Designing a nanobody against a DUF2283 domain-containing protein

The nanobody covered a set of beta strands and neighbouring loops on a DUF2283 domain-containing protein, a surface mixing acidic side chains with exposed tyrosines and small hydrophobic patches. All structures and outcomes here were computed, not measured at the bench.

Target sequence: MEMRIEIDKEVDAAYIYFKEISPGEVKKTISLNESINIDLDKDGKTIGIEILDASENLPISALKSLKANN

Starting nanobody: DVQLVESGGGLVQAGGSLRLSCAASGFFLDQYKLYWGRQAPGKGREWVSGIDGNDDFKAYASSVKGRFTISRDNAKNTLYLQMNNLKPEDTALYYCAKNGYSNSFFFYWGQGTQVTVSS

Folding the sequences together gives this model.
């Protein structure tokens, strides 16, 4: 699985995958702010970024592209 | 099979408290990020709160921060939402969810439990 980004249009949340994430692989989450959270594995590597309130935290061009693909 | 079953909803007066439960089966809670969402009548579902698999990180929507507390009991495989100082605008069908890492990015949602806050 290559890097991808997905959005849930109803909840207005997005997730950026740097790789496929297996159950239990996220070992630590660091908050950048109330809406953006960084998921790390056991070695401290970034494996995903969670973006809540995606409409307010992503550029409109990205939102249009993501919503069209979902 | 993955299943999430919400309970604990009901009718409560403004200023009151409720504790919602979400019983999970088909997976272990500590392996996924978990969420509460809600859907008010005539509106789309919105995110309310989230918790990571290690119970080290909790997040809240600004509308509920300071009033709601997410938690879980891994031995019972159950997610909780403690709701204090409830307001009429908290009236909604409340859903629990998990991240779908291994399947789809989208959250898996339960059937929901109704919370109605009267003035």
């Amino acid at each position: 699985m290559e890097m991808r980004i997905e959005i849930d249009k109803e909840v207005d949340a997005a997730y950026i995958y740097f790789k496929e994430i297996s159950p239990g692989e996220v070992k630590k989450t660091i908050s950048l702010n109330e809406s953006i959270n960084i998921d790390l594995d056991k070695d401290g590597k970034t494996i995903g970024i969670e973006i809540l309130d995606a409409s307010e935290n992503l550029p409109i061009s990205a939102l249009k592209s993501l919503k069209a693909n979902n | 099979d993955v299943q999430l079953v919400e309970s604990g909803g009901g009718l409560v007066q403004a200023g009151g408290s409720l504790r919602l439960s979400c019983a999970a089966s088909g997976f272990f809670l500590d392996q996924y990020k978990l969420y509460w969402g809600r859907q008010a009548p005539g509106k789309g579902r919105e995110w309310v709160s989230g918790i990571d698999g290690n119970d080290d990180f909790k997040a809240y929507a600004s509308s509920v921060k300071g009033r709601f507390t997410i938690s879980r009991d891994n031995a019972k495989n159950t997610l909780y939402l403690q709701m204090n100082n409830l307001k009429p605008e908290d009236t909604a069908l409340y859903y629990c969810a998990k991240n779908g890492y291994s399947n789809s990015f989208f959250f898996y949602w339960g059937q929901g439990t109704q919370v109605t806050v009267s003035s």

Numbering is sequential along each chain, not an antibody scheme. Initially, the binder's CDR1 met target Pro23, Gly24, Asp39 and Glu50, CDR2 lay around target Thr29, and CDR3 spread aromatic side chains over the region around target Asp8, Tyr15 and Ile21. Each design added mutations to the running best, at first the starting nanobody.

Y35I+D52E+F105N was expected to be a much weaker binder and was dropped. The binder's Tyr35 had hydrogen-bonded to target Glu50, Asp52 had grazed target Thr29, and Phe105 had lain across a patch including target Ala14 and Tyr15. Isoleucine cannot make that hydrogen bond and asparagine offers little hydrophobic surface, but the variant could not be placed reliably, so these explanations remained inferences.

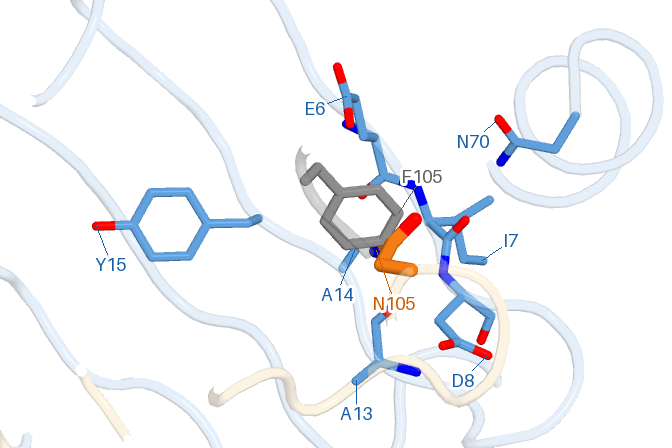
F105N overlaid on the earlier pose, with the old side chain gray, the new one orange, and target residues including Asp8 and Tyr15 blue. These views use one predicted model apiece and draw its polar contacts as dashes; only those that persist from model to model count as bonds in the text.

Y35N+D52G+Y101F+F106P gave a predicted weaker binder, with no dependable placement. Besides changing positions 35 and 52 again, it altered CDR3, where Tyr101 had rested on target Ile21 and Val26, and Phe106 on target Ile7 and Asp8. Proline removed an aromatic ring and may have distorted the loop.

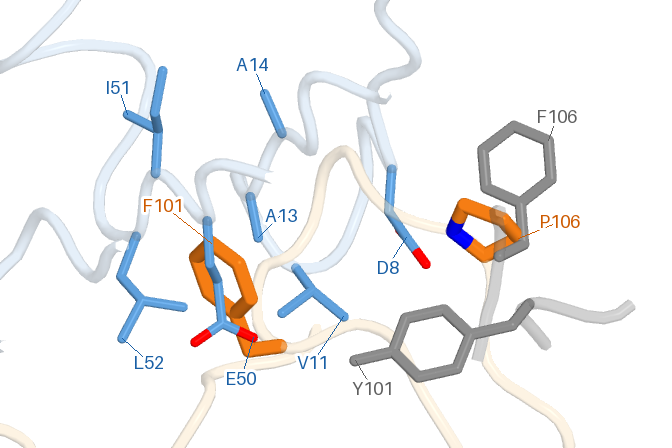
Y101F+F106P on the earlier pose, with target Asp8, Val11 and Ala13.

With K33W+N54Y, a weaker binder was again expected. Lys33 in CDR1 had formed salt bridges with target Asp39 and Glu50, and Asn54 in CDR2 had hydrogen-bonded to the backbone of target Lys27. The new contacts were uncertain, but tryptophan could not supply the lost positive charge.

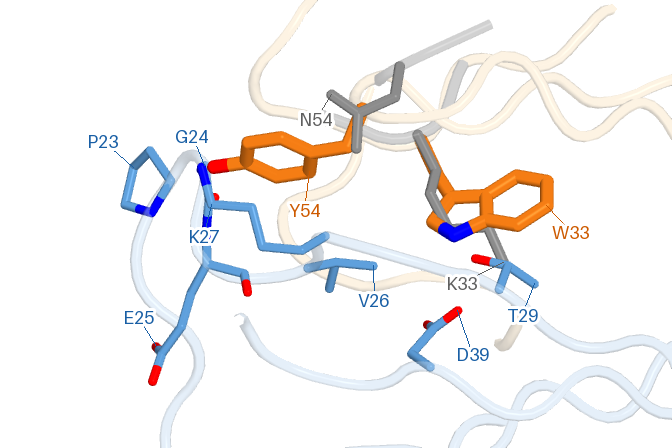
K33W+N54Y on the earlier pose, with target Lys27, Thr29 and Asp39.

K33R+D52S was expected to be a stronger binder and became the running best. The binder's Arg33 kept both salt bridges and added a hydrogen bond to target Thr29, which Ser52, like the aspartate before it, only brushed. Arginine's broad charged group can serve several partners, and removing a negative charge near an acidic patch may also have helped.

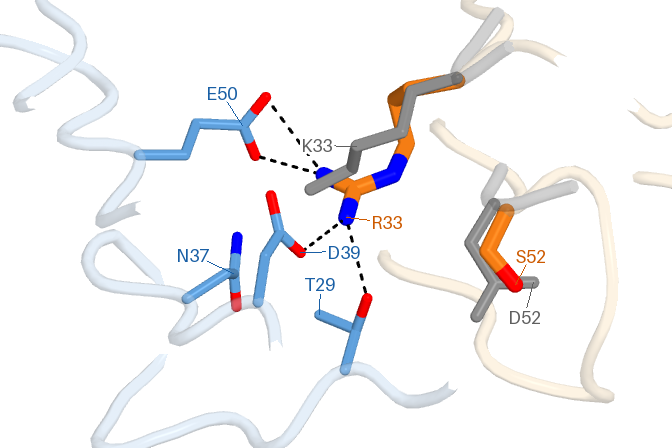
K33R+D52S with target Thr29, Asn37, Asp39 and Glu50.

For N103D+F106K+F107Q, all in CDR3, the prediction was a much weaker binder. Phe107 had sat against target Asp8 and Ala13, while the binder's Asn103 and Phe106 made only glancing contact. No trustworthy arrangement emerged, though swapping two rings for polar side chains plausibly uncovered a hydrophobic patch.

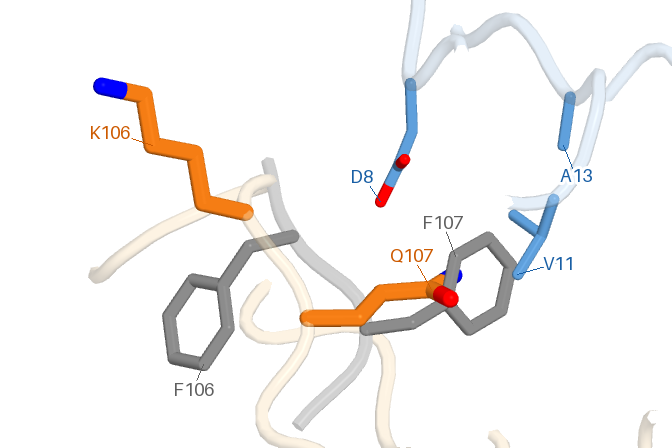
F106K+F107Q with target Asp8, Val11 and Ala13.

D55L+F57I+N103H also came out as a much weaker predicted binder, with its position unresolved. In CDR2, Phe57 had covered target Thr29 and Asn37, and Asp55 had lacked a steady partner. The binder's Asn103 had skimmed target Arg4 and Glu6. These contacts did not explain so large a loss.

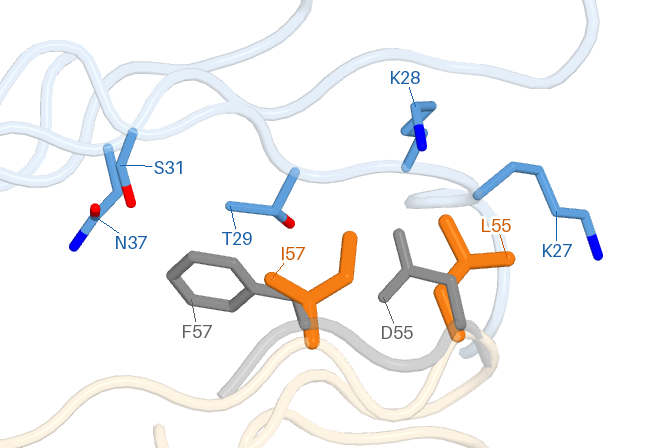
D55L+F57I on the earlier pose, with target Lys28, Thr29 and Asn37.

Q31D+F57A+Y101L was expected to be a weaker binder. In CDR1, Asp31 lost glutamine's snug fit against target Pro23 and Gly24 and its backbone hydrogen bond. The binder's Ala57 kept target Thr29 but lost Asn37, and its Leu101 left target Tyr15 and Ile21 for Pro23. Its Arg33 also lost the bond to target Thr29, and gains at binder Asn54 and Ser102 apparently did not compensate.

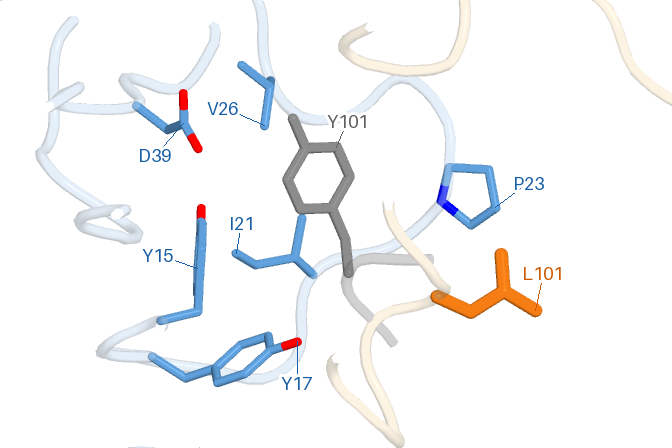
Y101L with target Tyr15, Ile21 and Pro23.

Q31Y+L34M+F57A+S104G produced a predicted stronger binder and was carried forward. The binder's Tyr31 preserved the packing and backbone bond at target Pro23 and Gly24, perhaps helped by how well aromatic rings sit on proline. Its Ala57 again kept only target Thr29, Met34 made no steady contact, and Gly104 stayed peripheral. Elsewhere, binder Arg33 lost its bond to target Thr29 but settled against Glu50, while binder Ser52 and Asp55 closed onto target Thr29 and Lys28. No single mutation could be credited.

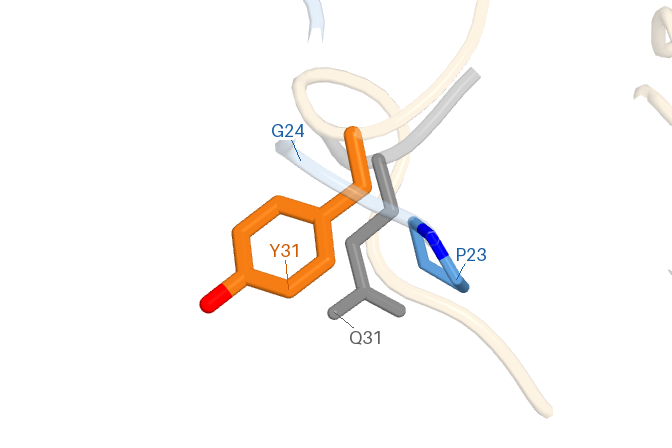
Q31Y with target Pro23 and Gly24.

G53P+A57K+Y101L was expected to be a stronger binder too, and took over as the running best. Pro53 gave CDR2 a new contact with target Val26 and may have stiffened the loop, while the binder's Lys57 stayed on target Thr29. Its Leu101 traded target Tyr15 and Ile21 for Pro23, keeping a backbone hydrogen bond to Tyr17. Y101L had now appeared in both a loss and a gain, suggesting that its companions mattered.

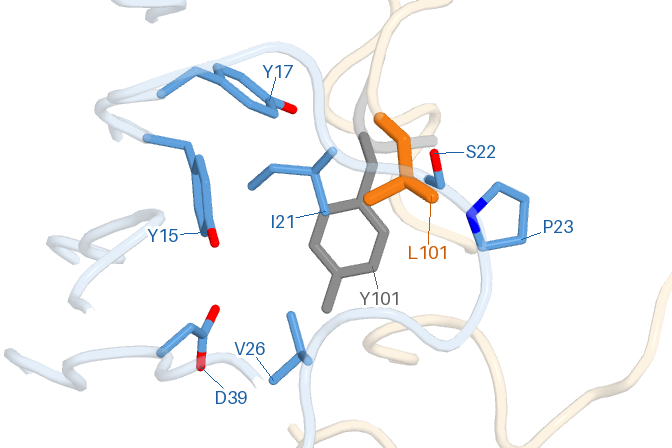
Y101L with target Tyr15, Tyr17, Ile21 and Pro23.

A weaker binder was predicted for K57A+K58T+F107L. In CDR3, Phe107 had covered target Asp8, Val11 and Ala13, whereas leucine scarcely reached the first two, probably being too small. The binder's Ala57 still met target Thr29, but Thr58 lost lysine's faint touch on target Glu34. Framework Tyr60 also lost its hydrogen bond to that glutamate, and Lys65 its packing.

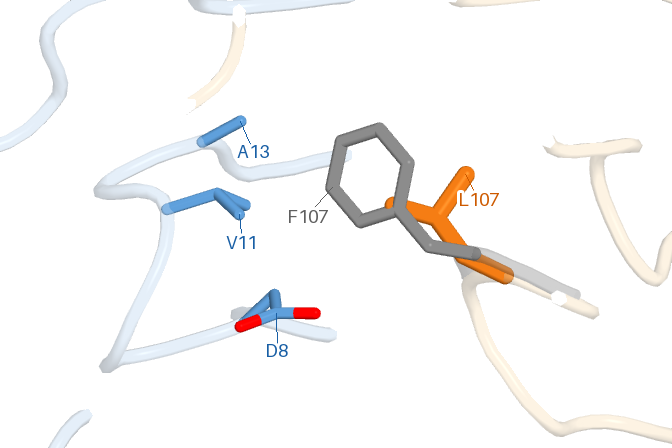
F107L with target Asp8, Val11 and Ala13.

Y31G+R33S+Y35T was expected to be a much weaker binder and could not be placed with confidence. It stripped CDR1 of the ring on target Pro23, the salt bridges to Asp39 and Glu50, and the hydrogen bond to Glu50. The small replacements probably could not reach those partners.

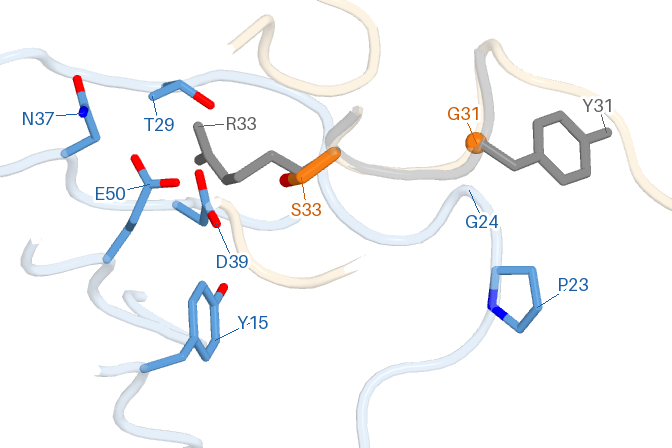
Y31G+R33S on the earlier pose, with target Pro23, Asp39 and Glu50.

Y31K+K58H likewise yielded a much weaker predicted binder, with no settled orientation. The binder's Lys58 had only grazed target Glu34, so exchanging its Tyr31 ring for a flexible, charged chain beside target Pro23 seemed the likelier cause, although it was not tested alone.

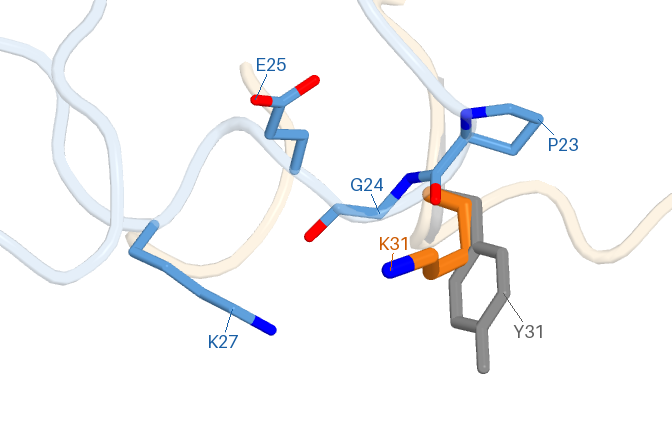
Y31K on the earlier pose, with target Pro23, Gly24 and Lys27.

With R33F+D55E+F105Y, a much weaker binder was expected. Phenylalanine could not replace the salt bridges of binder Arg33. The binder's Asp55 had leaned on target Lys28 and bonded to the Thr29 backbone, a fit that longer glutamate might spoil, while its Phe105 by then only brushed target Glu6. The new contacts remained unknown.

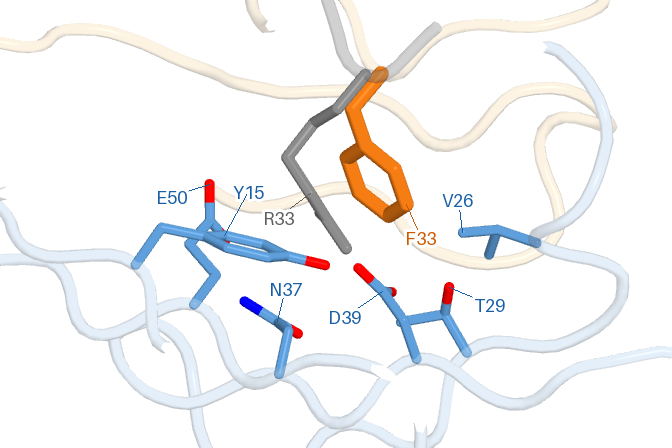
R33F on the earlier pose, with target Tyr15, Asp39 and Glu50.

R33Y+K57Y was also modelled as a much weaker binder, without a reliable geometry. The binder's Lys57 had rested on target Thr29, but that position had accommodated a ring before. Suspicion therefore fell on position 33, where a neutral hydroxyl would poorly balance target Asp39 and Glu50.

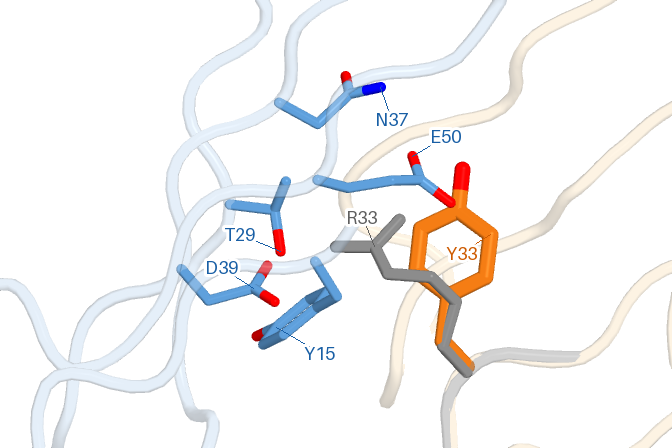
R33Y on the earlier pose, with target Thr29, Asp39 and Glu50.

For S52R+L101I, the expectation was a much weaker binder. The binder's small Ser52 had fitted against target Thr29, where arginine might be crowded. Its Leu101 had met target Pro23 and bonded through its backbone to Tyr17, which beta-branched isoleucine might disturb. The placement was too uncertain to check either idea.

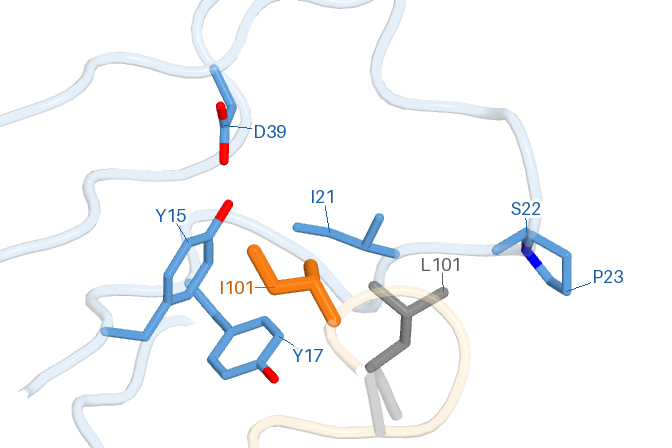
L101I with target Tyr17, Ile21 and Pro23.

R33N+Y35R gave another much weaker predicted binder with no clear docking. It moved CDR1's positive charge two positions along, removing the side chains that had held target Asp39 and Glu50. A nearby charge was apparently no substitute for their particular geometry.

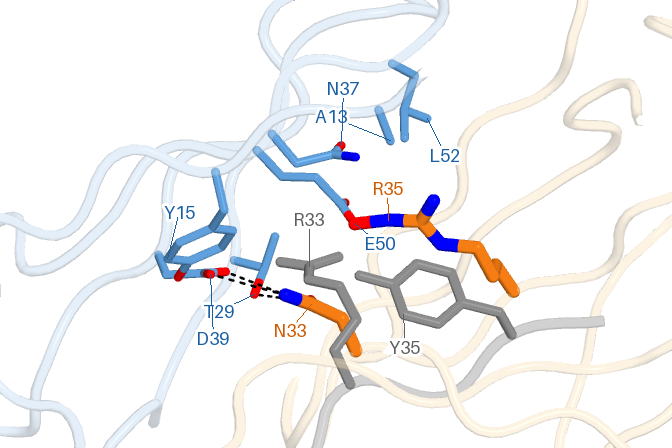
R33N+Y35R with target Asp39, Glu50 and Leu52.

K58T+N99Q+S102D was expected to be a stronger binder and became the running best. In CDR3, Asn99 had hardly reached target Tyr17, while glutamine, one methylene longer, hydrogen-bonded to it and lay against Tyr15. The binder's Asp102 gave up serine's bonds to target Glu20 and Ile21 for a light touch on Arg4. Its Thr58 still skimmed target Glu34, and its Phe106 gained contact with target Ile7. Glutamine's reach was a plausible explanation, though not isolated.

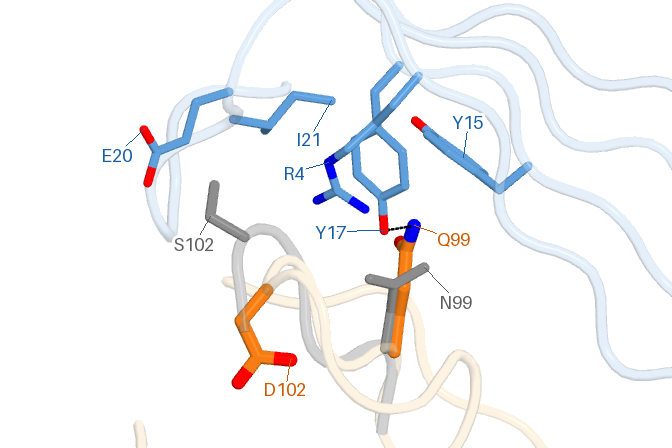
N99Q+S102D with target Arg4, Tyr15, Tyr17 and Glu20.

That design was the best overall, with a confidently modelled interface, and was expected to be a much stronger binder than the start. It carried Q31Y+K33R+L34M+D52S+G53P+F57K+K58T+N99Q+Y101L+S102D+S104G.

Final nanobody: DVQLVESGGGLVQAGGSLRLSCAASGFFLDYYRMYWGRQAPGKGREWVSGISPNDDKTAYASSVKGRFTISRDNAKNTLYLQMNNLKPEDTALYYCAKQGLDNGFFFYWGQGTQVTVSS

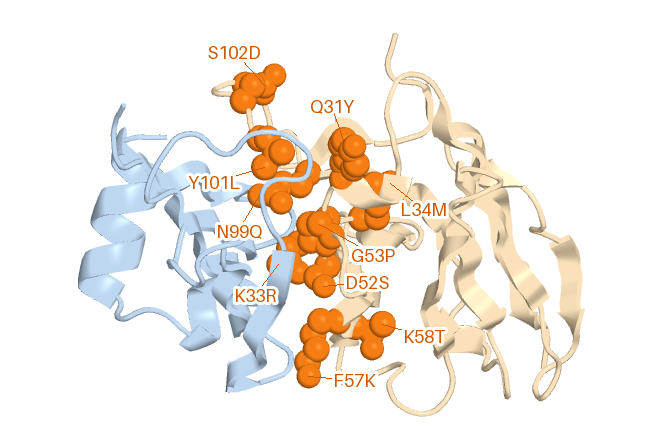
The final complex, with the target pale blue, the binder pale orange, and side chains differing from the start as orange spheres.

The predictions favored a binder with arginine at 33 facing target Asp39 and Glu50, tyrosine at 35 bonding to that glutamate, and tyrosine at 31 against target Pro23. In CDR2 they favored compact Ser52, Pro53, Asn54 and Asp55 along target Val26 to Thr29, with no need for a ring at 57. In CDR3 they favored Gln99 reaching the target's tyrosines, Leu101 on target Ile21 and Pro23, and phenylalanines at 106 and 107 over the patch around target Ala13. Framework contacts with target Glu10, Val11, Glu34 and Leu52 completed the interface. Although mutations always came in groups, the predictions argued against neutralizing binder position 33, replacing its Tyr35, putting charge at 31 or bulk at 52, and giving up the rings at 106 and 107.